# Mutational analysis of a minibinder against a Spirochaeta putative transcriptional regulator

The target was a putative transcriptional regulator from Spirochaeta.

Target sequence: MKKIAACCSPATPHDTPENRERYWQMARALGNPARLEIVSFLRSHAGCFTGNIVNSLPLAQATVSQHLKVLRSAGIIQGTTSGPATSYCLDARSLEWFAEQTRTMIPPGGSDA

The site was a largely hydrophobic surface formed by several helices, bordered by charged residues and loops. The starting design was a helical minibinder of 68 residues.

Starting sequence: SLAAKLVLLALIVNPFLGKDVSADIESLREVGRDSPRVQRYADELAEAKRRGVVEEIAMKIHREAFTQ

Backbone model:
């Protein structure tokens, strides 16, 4: 049986201490320019392997692997087994969740409270 | 400021998902009311939105704001 049916992982719907901790984990992971370059690359080239990322960015393979581990631990990317290797893609539901949590904290459109 | 950085992160995420960023730009203006630098970021992003290059400009701003 294949490991993952899609590039989306279930997001937790509950406000829990784990969800608050994950929000800050995601913010730290996204608040790094090198990691954001990887995220941007995967948006344009979904399903890329580590080698494709290394060939496209001025980063050593070990550095790319470390950044992928951080992004995966934060739930920003997923590995999907397709053929002989693991390809990576963005976790859109987790990213949507992050944006929604930020809007809850910093509501758009109101300067007067 | 932390609030401005968080809004910038949310703003970058929305283009990756193909979503409109108008509300996020307005949030950036509000949290940065007293910051000319943050107002400049919001102006740049509004122009980028009109030109269809929000992601490129947001990435530039992110690099500038998060280089520490």
């Amino acid at each position: 049986m294949k490991k993952i049916a899609a590039c989306c992982s279930p997001a937790t719907p509950h406000d829990t201490p784990e969800n608050r901790e994950r929000y800050w984990q995601m913010a730290r992971a996204l608040g790094n320019p090198a990691r954001l370059e990887i995220v941007s690359f995967l948006r344009s080239h979904a399903g890329c392997f580590t080698g494709n990322i290394v060939n496209s960015l001025p980063l050593a393979q070990a550095t790319v692997s470390q950044h992928l581990k951080v992004l995966r631990s934060a739930g920003i990317i997923q590995g999907t087994t397709s053929g002989p290797a693991t390809s990576y893609c963005l976790d859109a539901r987790s990213l949507e969740w992050f944006a929604e949590q930020t809007r809850t904290m910093i509501p758009p459109g109101g300067s007067d409270a | 400021s932390l609030a401005a950085k968080l809004v910038l992160l949310a703003l970058i995420v929305n283009p990756f998902l193909g979503k409109d960023v108008s509300a996020d730009i307005e949030s950036l203006r509000e949290v940065g009311r007293d910051s000319p630098r943050v107002q400049r970021y919001a102006d740049e992003l509004a122009e980028a939105k009109r030109r269809g290059v929000v992601e490129e400009i947001a990435m530039k701003i992110h690099r500038e704001a998060f280089t520490q």

Binder helix 1 initially laid L6, L9, A10, V13 and L17 along target residues including W24, L30, L95, F98 and T102. Binder helix 4 covered the target from L30 to R43, with E55 and R63 forming salt bridges to target R43 and E37, respectively.

All structures and binding changes described here were predicted by computation, and none was measured. Each variant was made from the running best, and all mutations were in the binder.

## 1. A3Y

A3Y left predicted binding essentially unchanged. In helix 1, the alanine had only grazed target I106, whereas tyrosine lay against both I106 and P107. Elsewhere, binder F16 lost contact with target L36, which may have offset the added surface. The starting design remained the running best.

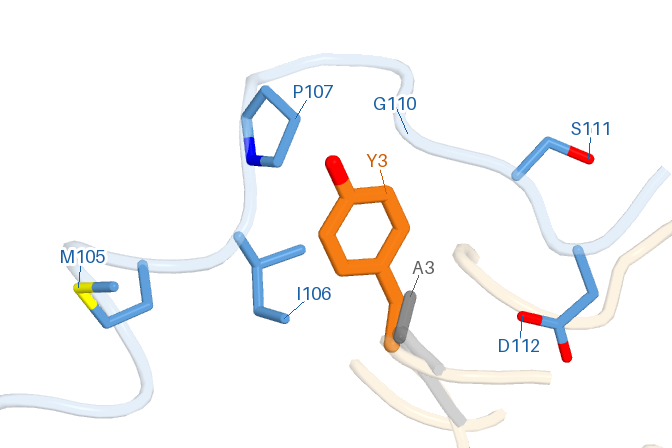
A3Y, with the old side chain in gray, the new one in orange and target residues, including I106 and P107, in blue. These views use one predicted model apiece and draw its polar contacts as dashes; some don't hold up in repeat predictions, and the text doesn't count them.

## 2. A10Q, H62E and F66N

Together, A10Q, H62E and F66N were predicted to impair binding severely. Binder A10 had rested on target T102, while in helix 4, H62 had hydrogen-bonded to the target L30 backbone and F66 had covered target G31. The variant could not be placed reliably on the target. Polar side chains may have been costly to bury, but no single mutation could be blamed.

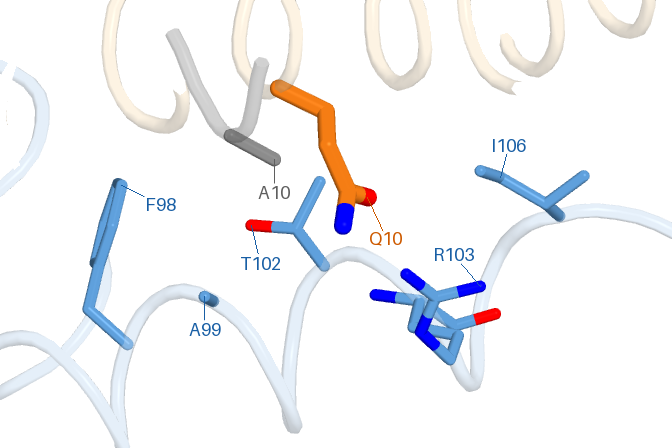
A10Q beside target F98, A99, T102, R103 and I106.

## 3. A3Y and S27R

Pairing A3Y with S27R produced a large predicted gain and a new running best. Binder Y3 now lay along target I106, P107 and G110 to D112, in the C-terminal tail. In helix 2, R27 replaced the serine's glancing contacts with a hydrogen bond to the target I106 backbone. The backbones of binder residues 2, 3, 4 and 31 hydrogen-bonded to target D112, although binder V7 left target I106.

Since A3Y alone had been neutral, S27R made the difference here, perhaps by positioning the tail against the tyrosine.

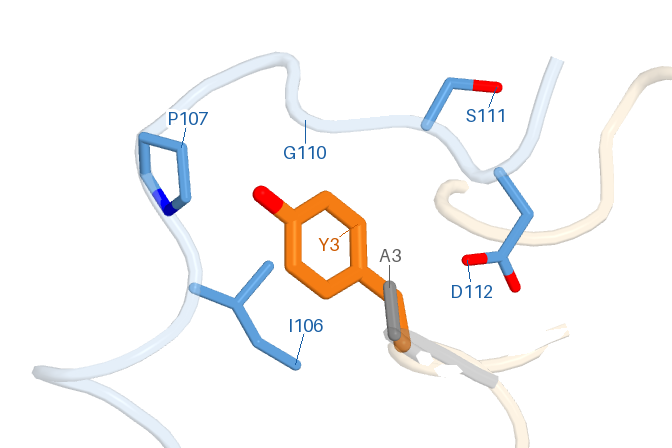
A3Y with target I106, P107, G110, S111 and D112.

## 4. A23K and M59V

A23K with M59V was computed to be highly unfavorable. Binder A23, in helix 2, had scarcely reached target R103, but M59, in helix 4, had spanned target L36, E37 and S40. No dependable complex emerged. The short, branched valine may have failed to cover that patch, though an effect of the lysine could not be excluded.

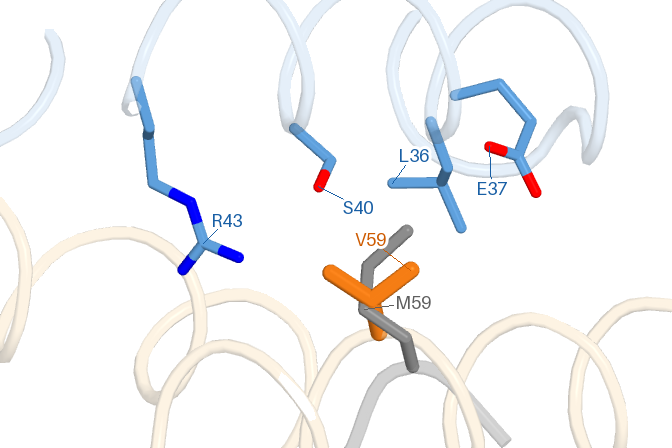
M59V opposite target L36, E37, S40 and R43.

## 5. L2M and V54L

L2M and V54L were predicted to improve binding, and both were carried forward. Like the leucine before it, binder M2 touched target W24 and made a backbone hydrogen bond to target D112. Position 54, in helix 4, had no persistent target contact with either side chain. The contacts did not explain the gain, although leucine generally suits a helix better than valine.

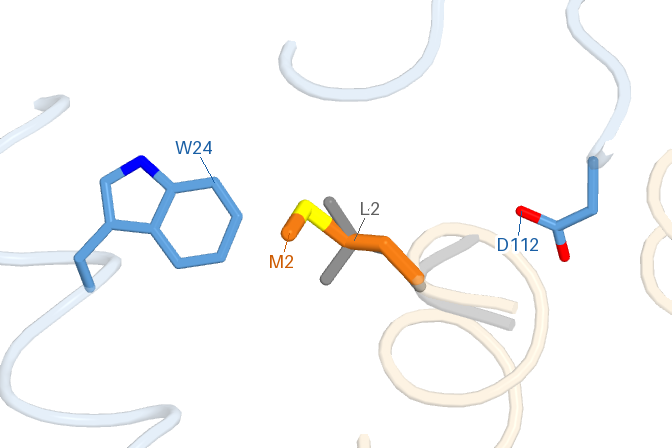
L2M near target W24 and D112.

## 6. Y3H and A10T

With Y3H and A10T, the modelled interface deteriorated. Histidine retained only target I106 among the tyrosine's partners, and binder residues 2, 3, 4 and 31 lost their hydrogen bonds to target D112. Binder T10 kept target T102 but lost A99. Release of the tail was a plausible cause, although the threonine may have contributed.

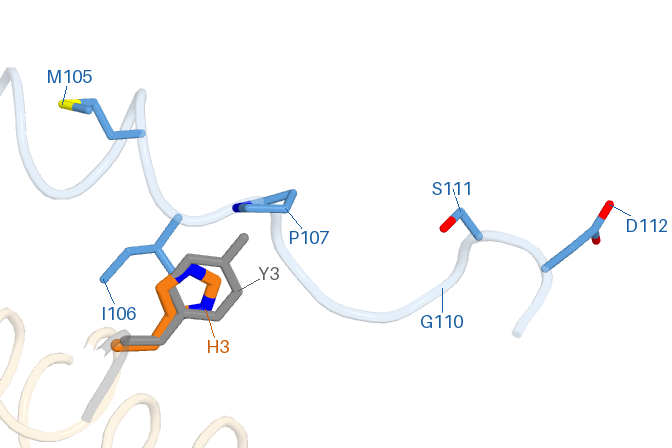
Y3H beside target I106, P107 and G110 to D112.

## 7. L9V, F16Y and V31I

The combination of L9V, F16Y and V31I gave a large predicted loss. Binder L9 had nestled among target A27, L30 and F98, and F16 had lain on target V39, S40 and R43. Binder V31 had held the tail through its backbone. The variant's position was too uncertain to assign contacts, so a cavity left by the shorter V9 was only one possible explanation.

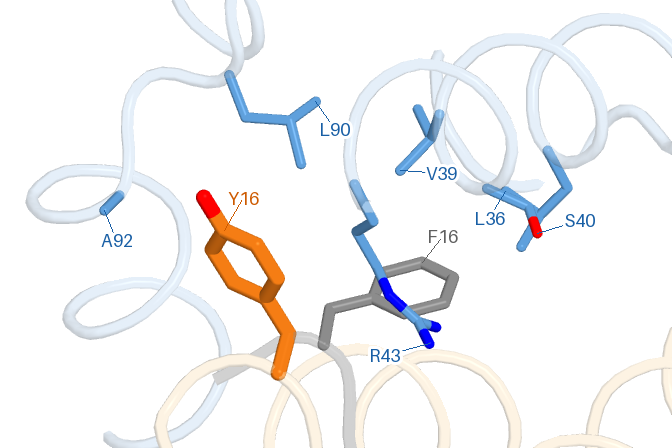
F16Y near target L36, V39, S40 and R43.

## 8. Y3A and F16L

Y3A combined with F16L was predicted to diminish binding sharply. Alanine only brushed target I106, and the hydrogen bonds to target D112 disappeared. Binder L16 stayed on target R43 but gave up V39 and S40. New contacts, including binder V7 with target I106, did not compensate. As in variant 6, removing the tyrosine coincided with a looser hold on the tail.

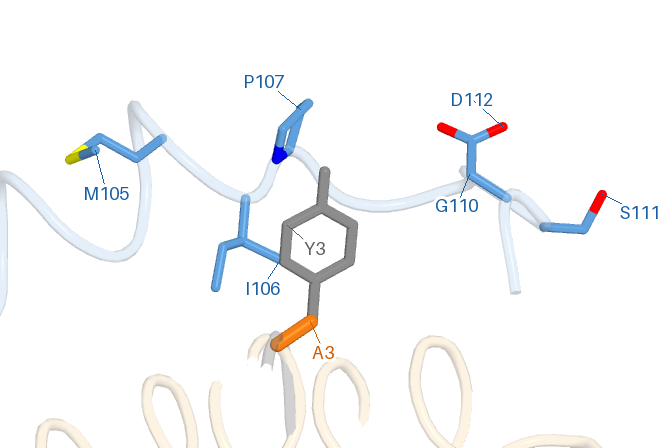
Y3A with target I106, P107 and G110 to D112.

## 9. A4E, L9M and A10D

A4E, L9M and A10D, all in helix 1, were computed to be strongly unfavorable. No reliable binding arrangement was obtained. The binder A4 backbone had bonded to target D112, so glutamate there might have repelled that acidic residue. Aspartate would have put a charge where binder A10 met target A99 and T102, and methionine may have fitted the L9 pocket differently.

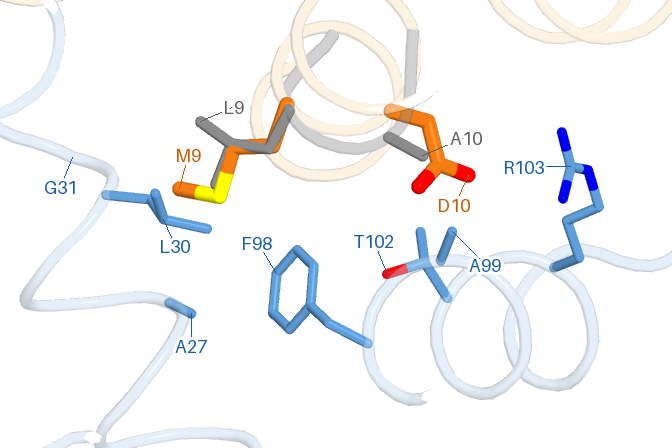
L9M and A10D among target A27, L30, F98, A99 and T102.

## 10. R33P and H62F

After R33P and H62F, the modelled interface deteriorated markedly. Binder loop residue 33 exchanged a hydrogen bond to the target G109 backbone for contact with target S111. Binder F62 still touched target P33 and L36 but could not reproduce the histidine's bond to the target L30 backbone. Both mutations removed hydrogen-bonding groups, for which nonpolar contact was apparently a poor substitute.

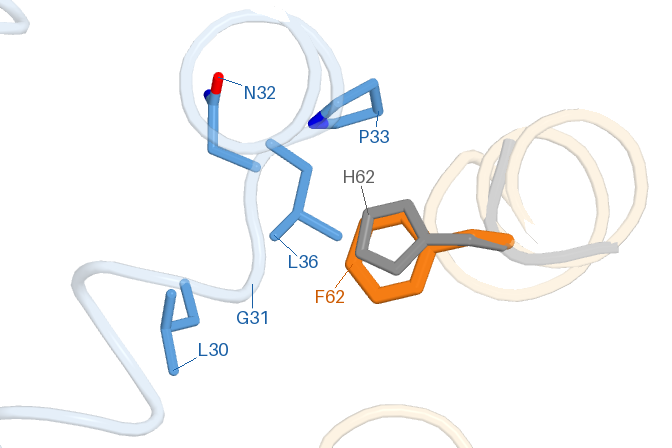
H62F against target L30, G31, N32, P33 and L36.

## 11. K19H

K19H alone was predicted to impair binding. The lysine, in the loop after helix 1, had formed a salt bridge with target E96, which histidine hardly reached. Histidine is shorter and mostly uncharged at neutral pH, so the missing ion pair was the likely cause.

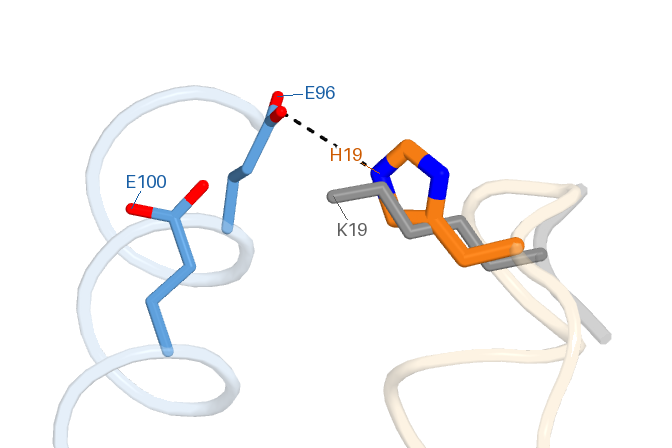
K19H near target E96 and E100.

## 12. L17M and F66L

L17M with F66L resulted in a large predicted loss. Binder M17 kept target A92 and E96 but lost L95, while L66 extended from target G31 to N32 and P33. Binder L6 also lost target I106, L9 lost target A27, and H62 lost its hydrogen bond. These scattered changes suggested a shift in seating that a salt bridge from binder D24 to target R103 did not offset.

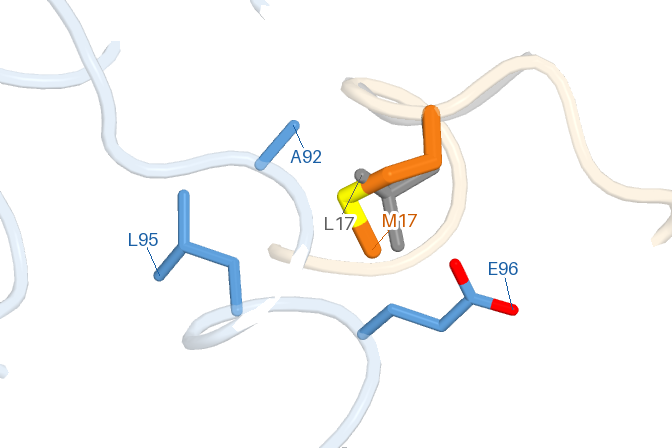
L17M beside target A92, L95 and E96.

## 13. F16L

On its own, F16L was predicted to boost binding, and it joined the running best. Phenylalanine had contacted target V39, S40 and R43, whereas leucine touched only R43, so the contacts offered no clear reason for the gain. The result did clarify variant 8, which had the same parent: its loss was attributable to Y3A.

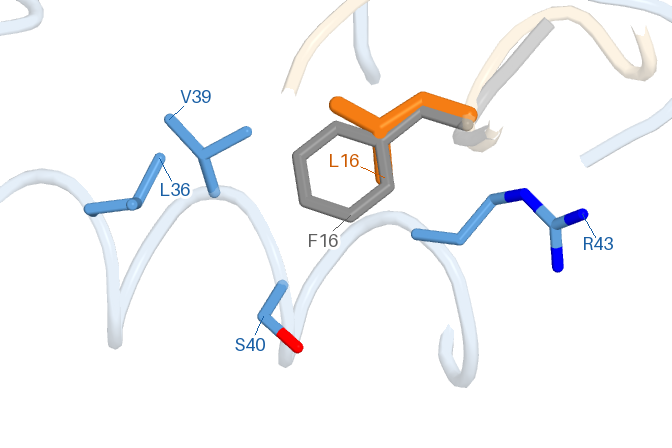
F16L opposite target L36, V39, S40 and R43.

## 14. R33L

R33L was computed to be unfavorable. Arginine had reached from a binder loop to hydrogen-bond with the target G109 backbone, whereas leucine made no lasting target contact. Together with the proline in variant 10, this suggested that the position benefited from a long hydrogen-bond donor, a natural partner for a glycine-rich stretch that offers mostly backbone.

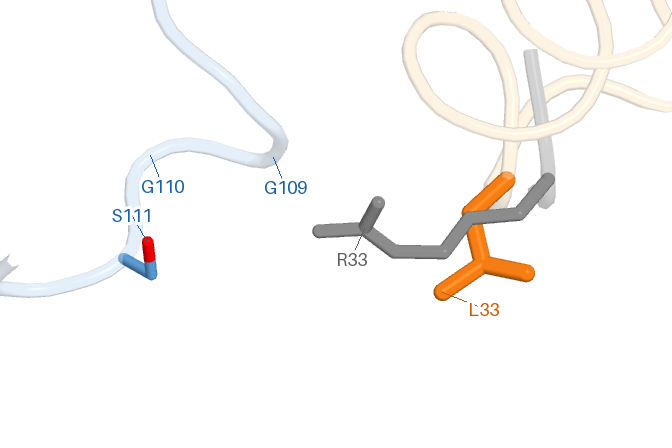
R33L near target G109, G110 and S111.

## 15. L6M, V13I and R63N

L6M, V13I and R63N were predicted to diminish binding greatly. Binder M6 added target M105 to its contacts, and I13 added target L30. In helix 4, N63 stayed against target P33 but lost the salt bridge to target E37. Either that loss or crowding beneath helix 1 could have been responsible; additional contacts did not ensure a better fit.

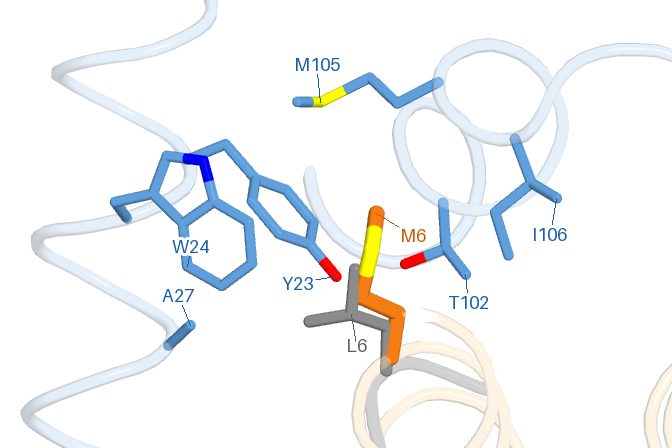
L6M among target Y23, W24, M105 and I106.

## 16. V13F, D24E and M59F

With V13F, D24E and M59F, the modelled interface deteriorated severely. Binder F13 touched target L30 instead of L95 and F98, and nearby binder L17 lost target A92 and L95. Binder E24 gained a salt bridge to target R103, while F59 kept target L36 but lost E37. The pattern suggested that the bulky ring at position 13 had displaced the end of helix 1.

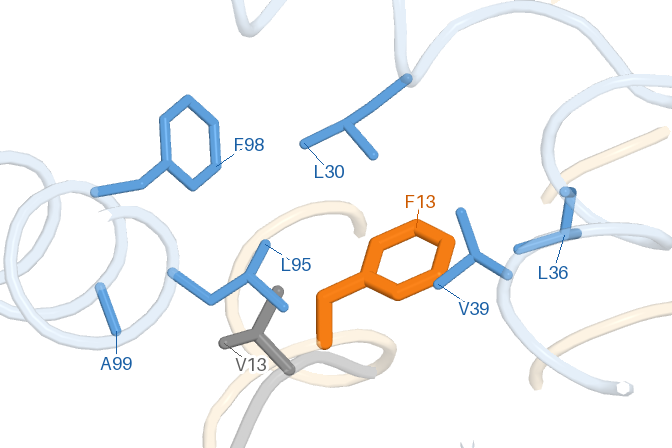
V13F surrounded by target L30, L36, L95 and F98.

## 17. L9I

The single mutation L9I caused a large predicted loss. Isoleucine retained target L30 and F98 but no longer reached A27, and neighboring binder A10 lost target T102. Because the two side chains are isomers, shape was the probable cause: branching next to the backbone seemed to suit this pocket poorly, consistent with the valine in variant 7.

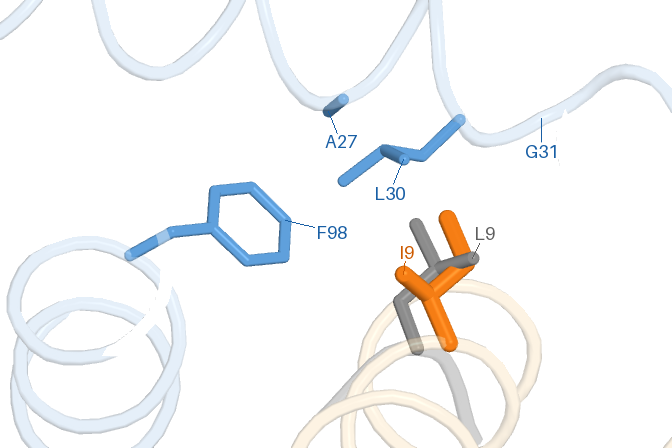
L9I with target A27, L30, G31 and F98.

## 18. P15L, E30Q and M59F

P15L, E30Q and M59F were together predicted to improve binding, and this variant became the running best. Binder F59 lay on target L36 and S40, where methionine had met L36 and E37. Binder positions 15 and 30 remained marginal, near target R43 and the tail, respectively. The gain came even though binder L6 lost target I106 and K19 lost its salt bridge to target E96.

Replacing proline may have regularized helix 1, but no mutation was isolated. M59F was at least tolerated here, without its companions from variant 16.

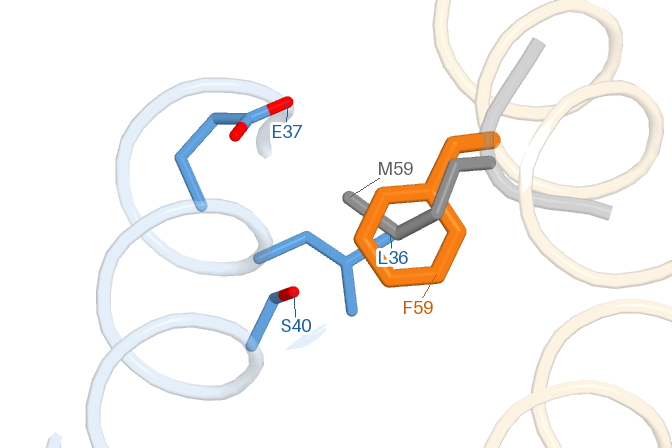
M59F against target L36, E37 and S40.

## 19. D34T and F66Y

D34T with F66Y was computed to be about neutral and was not retained. Binder loop residue 34 traded a faint contact with target S111 for one with D112. Binder Y66 covered target G31 as phenylalanine had, and its hydroxyl found no evident partner.

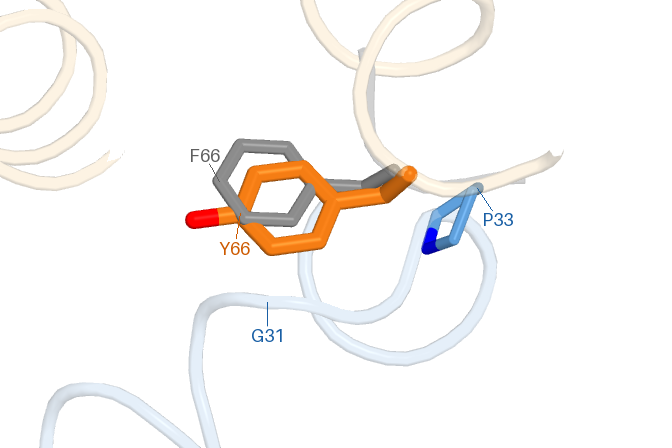
F66Y beside target G31 and P33.

## The final design and what the target favors

The best design overall was variant 18, which carried L2M, Y3 from A3Y, P15L, F16L, S27R, E30Q, V54L and M59F and represented a large predicted gain over the start.

Final sequence: SMYAKLVLLALIVNLLLGKDVSADIERLRQVGRDSPRVQRYADELAEAKRRGVLEEIAFKIHREAFTQ

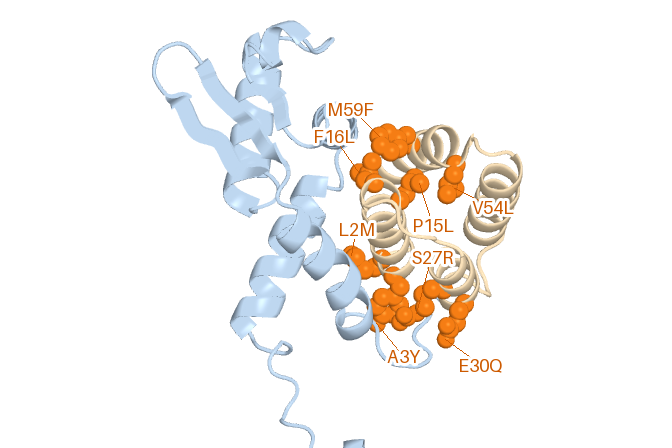
The final complex, with the target in pale blue, the binder in pale orange and side chains that differ from the start as orange spheres.

The predictions favored a closely fitted nonpolar face on binder helix 1: L6 on target Y23 and W24, L9 among target A27, L30 and F98, a small A10 on target T102, and V13 and L17 around target L95. Leucine was preferred to isoleucine at position 9 and to phenylalanine at position 16.

At the target's tail, they favored binder Y3, accompanied by R27, with backbone hydrogen bonds to target D112 and binder R33 reaching target G109. The role of R27 remained uncertain, since it ended near the like-charged target R103 without its earlier hydrogen bond. Lysine was preferred to histidine at binder position 19, although its salt bridge did not persist.

On helix 4, the favored designs kept H62 bonded to the target L30 backbone, E55 and R63 paired with target R43 and E37, methionine or phenylalanine at position 59, and an aromatic ring at position 66. This evidence was less direct, because these positions changed only in combination or, for E55, not at all.

With the same caution for combined mutations, the predictions argued against polar or charged side chains at binder position 10, β-branching at 9, added bulk at 13, smaller residues at 3, and removal of the polar contacts made by positions 33, 62 and 63.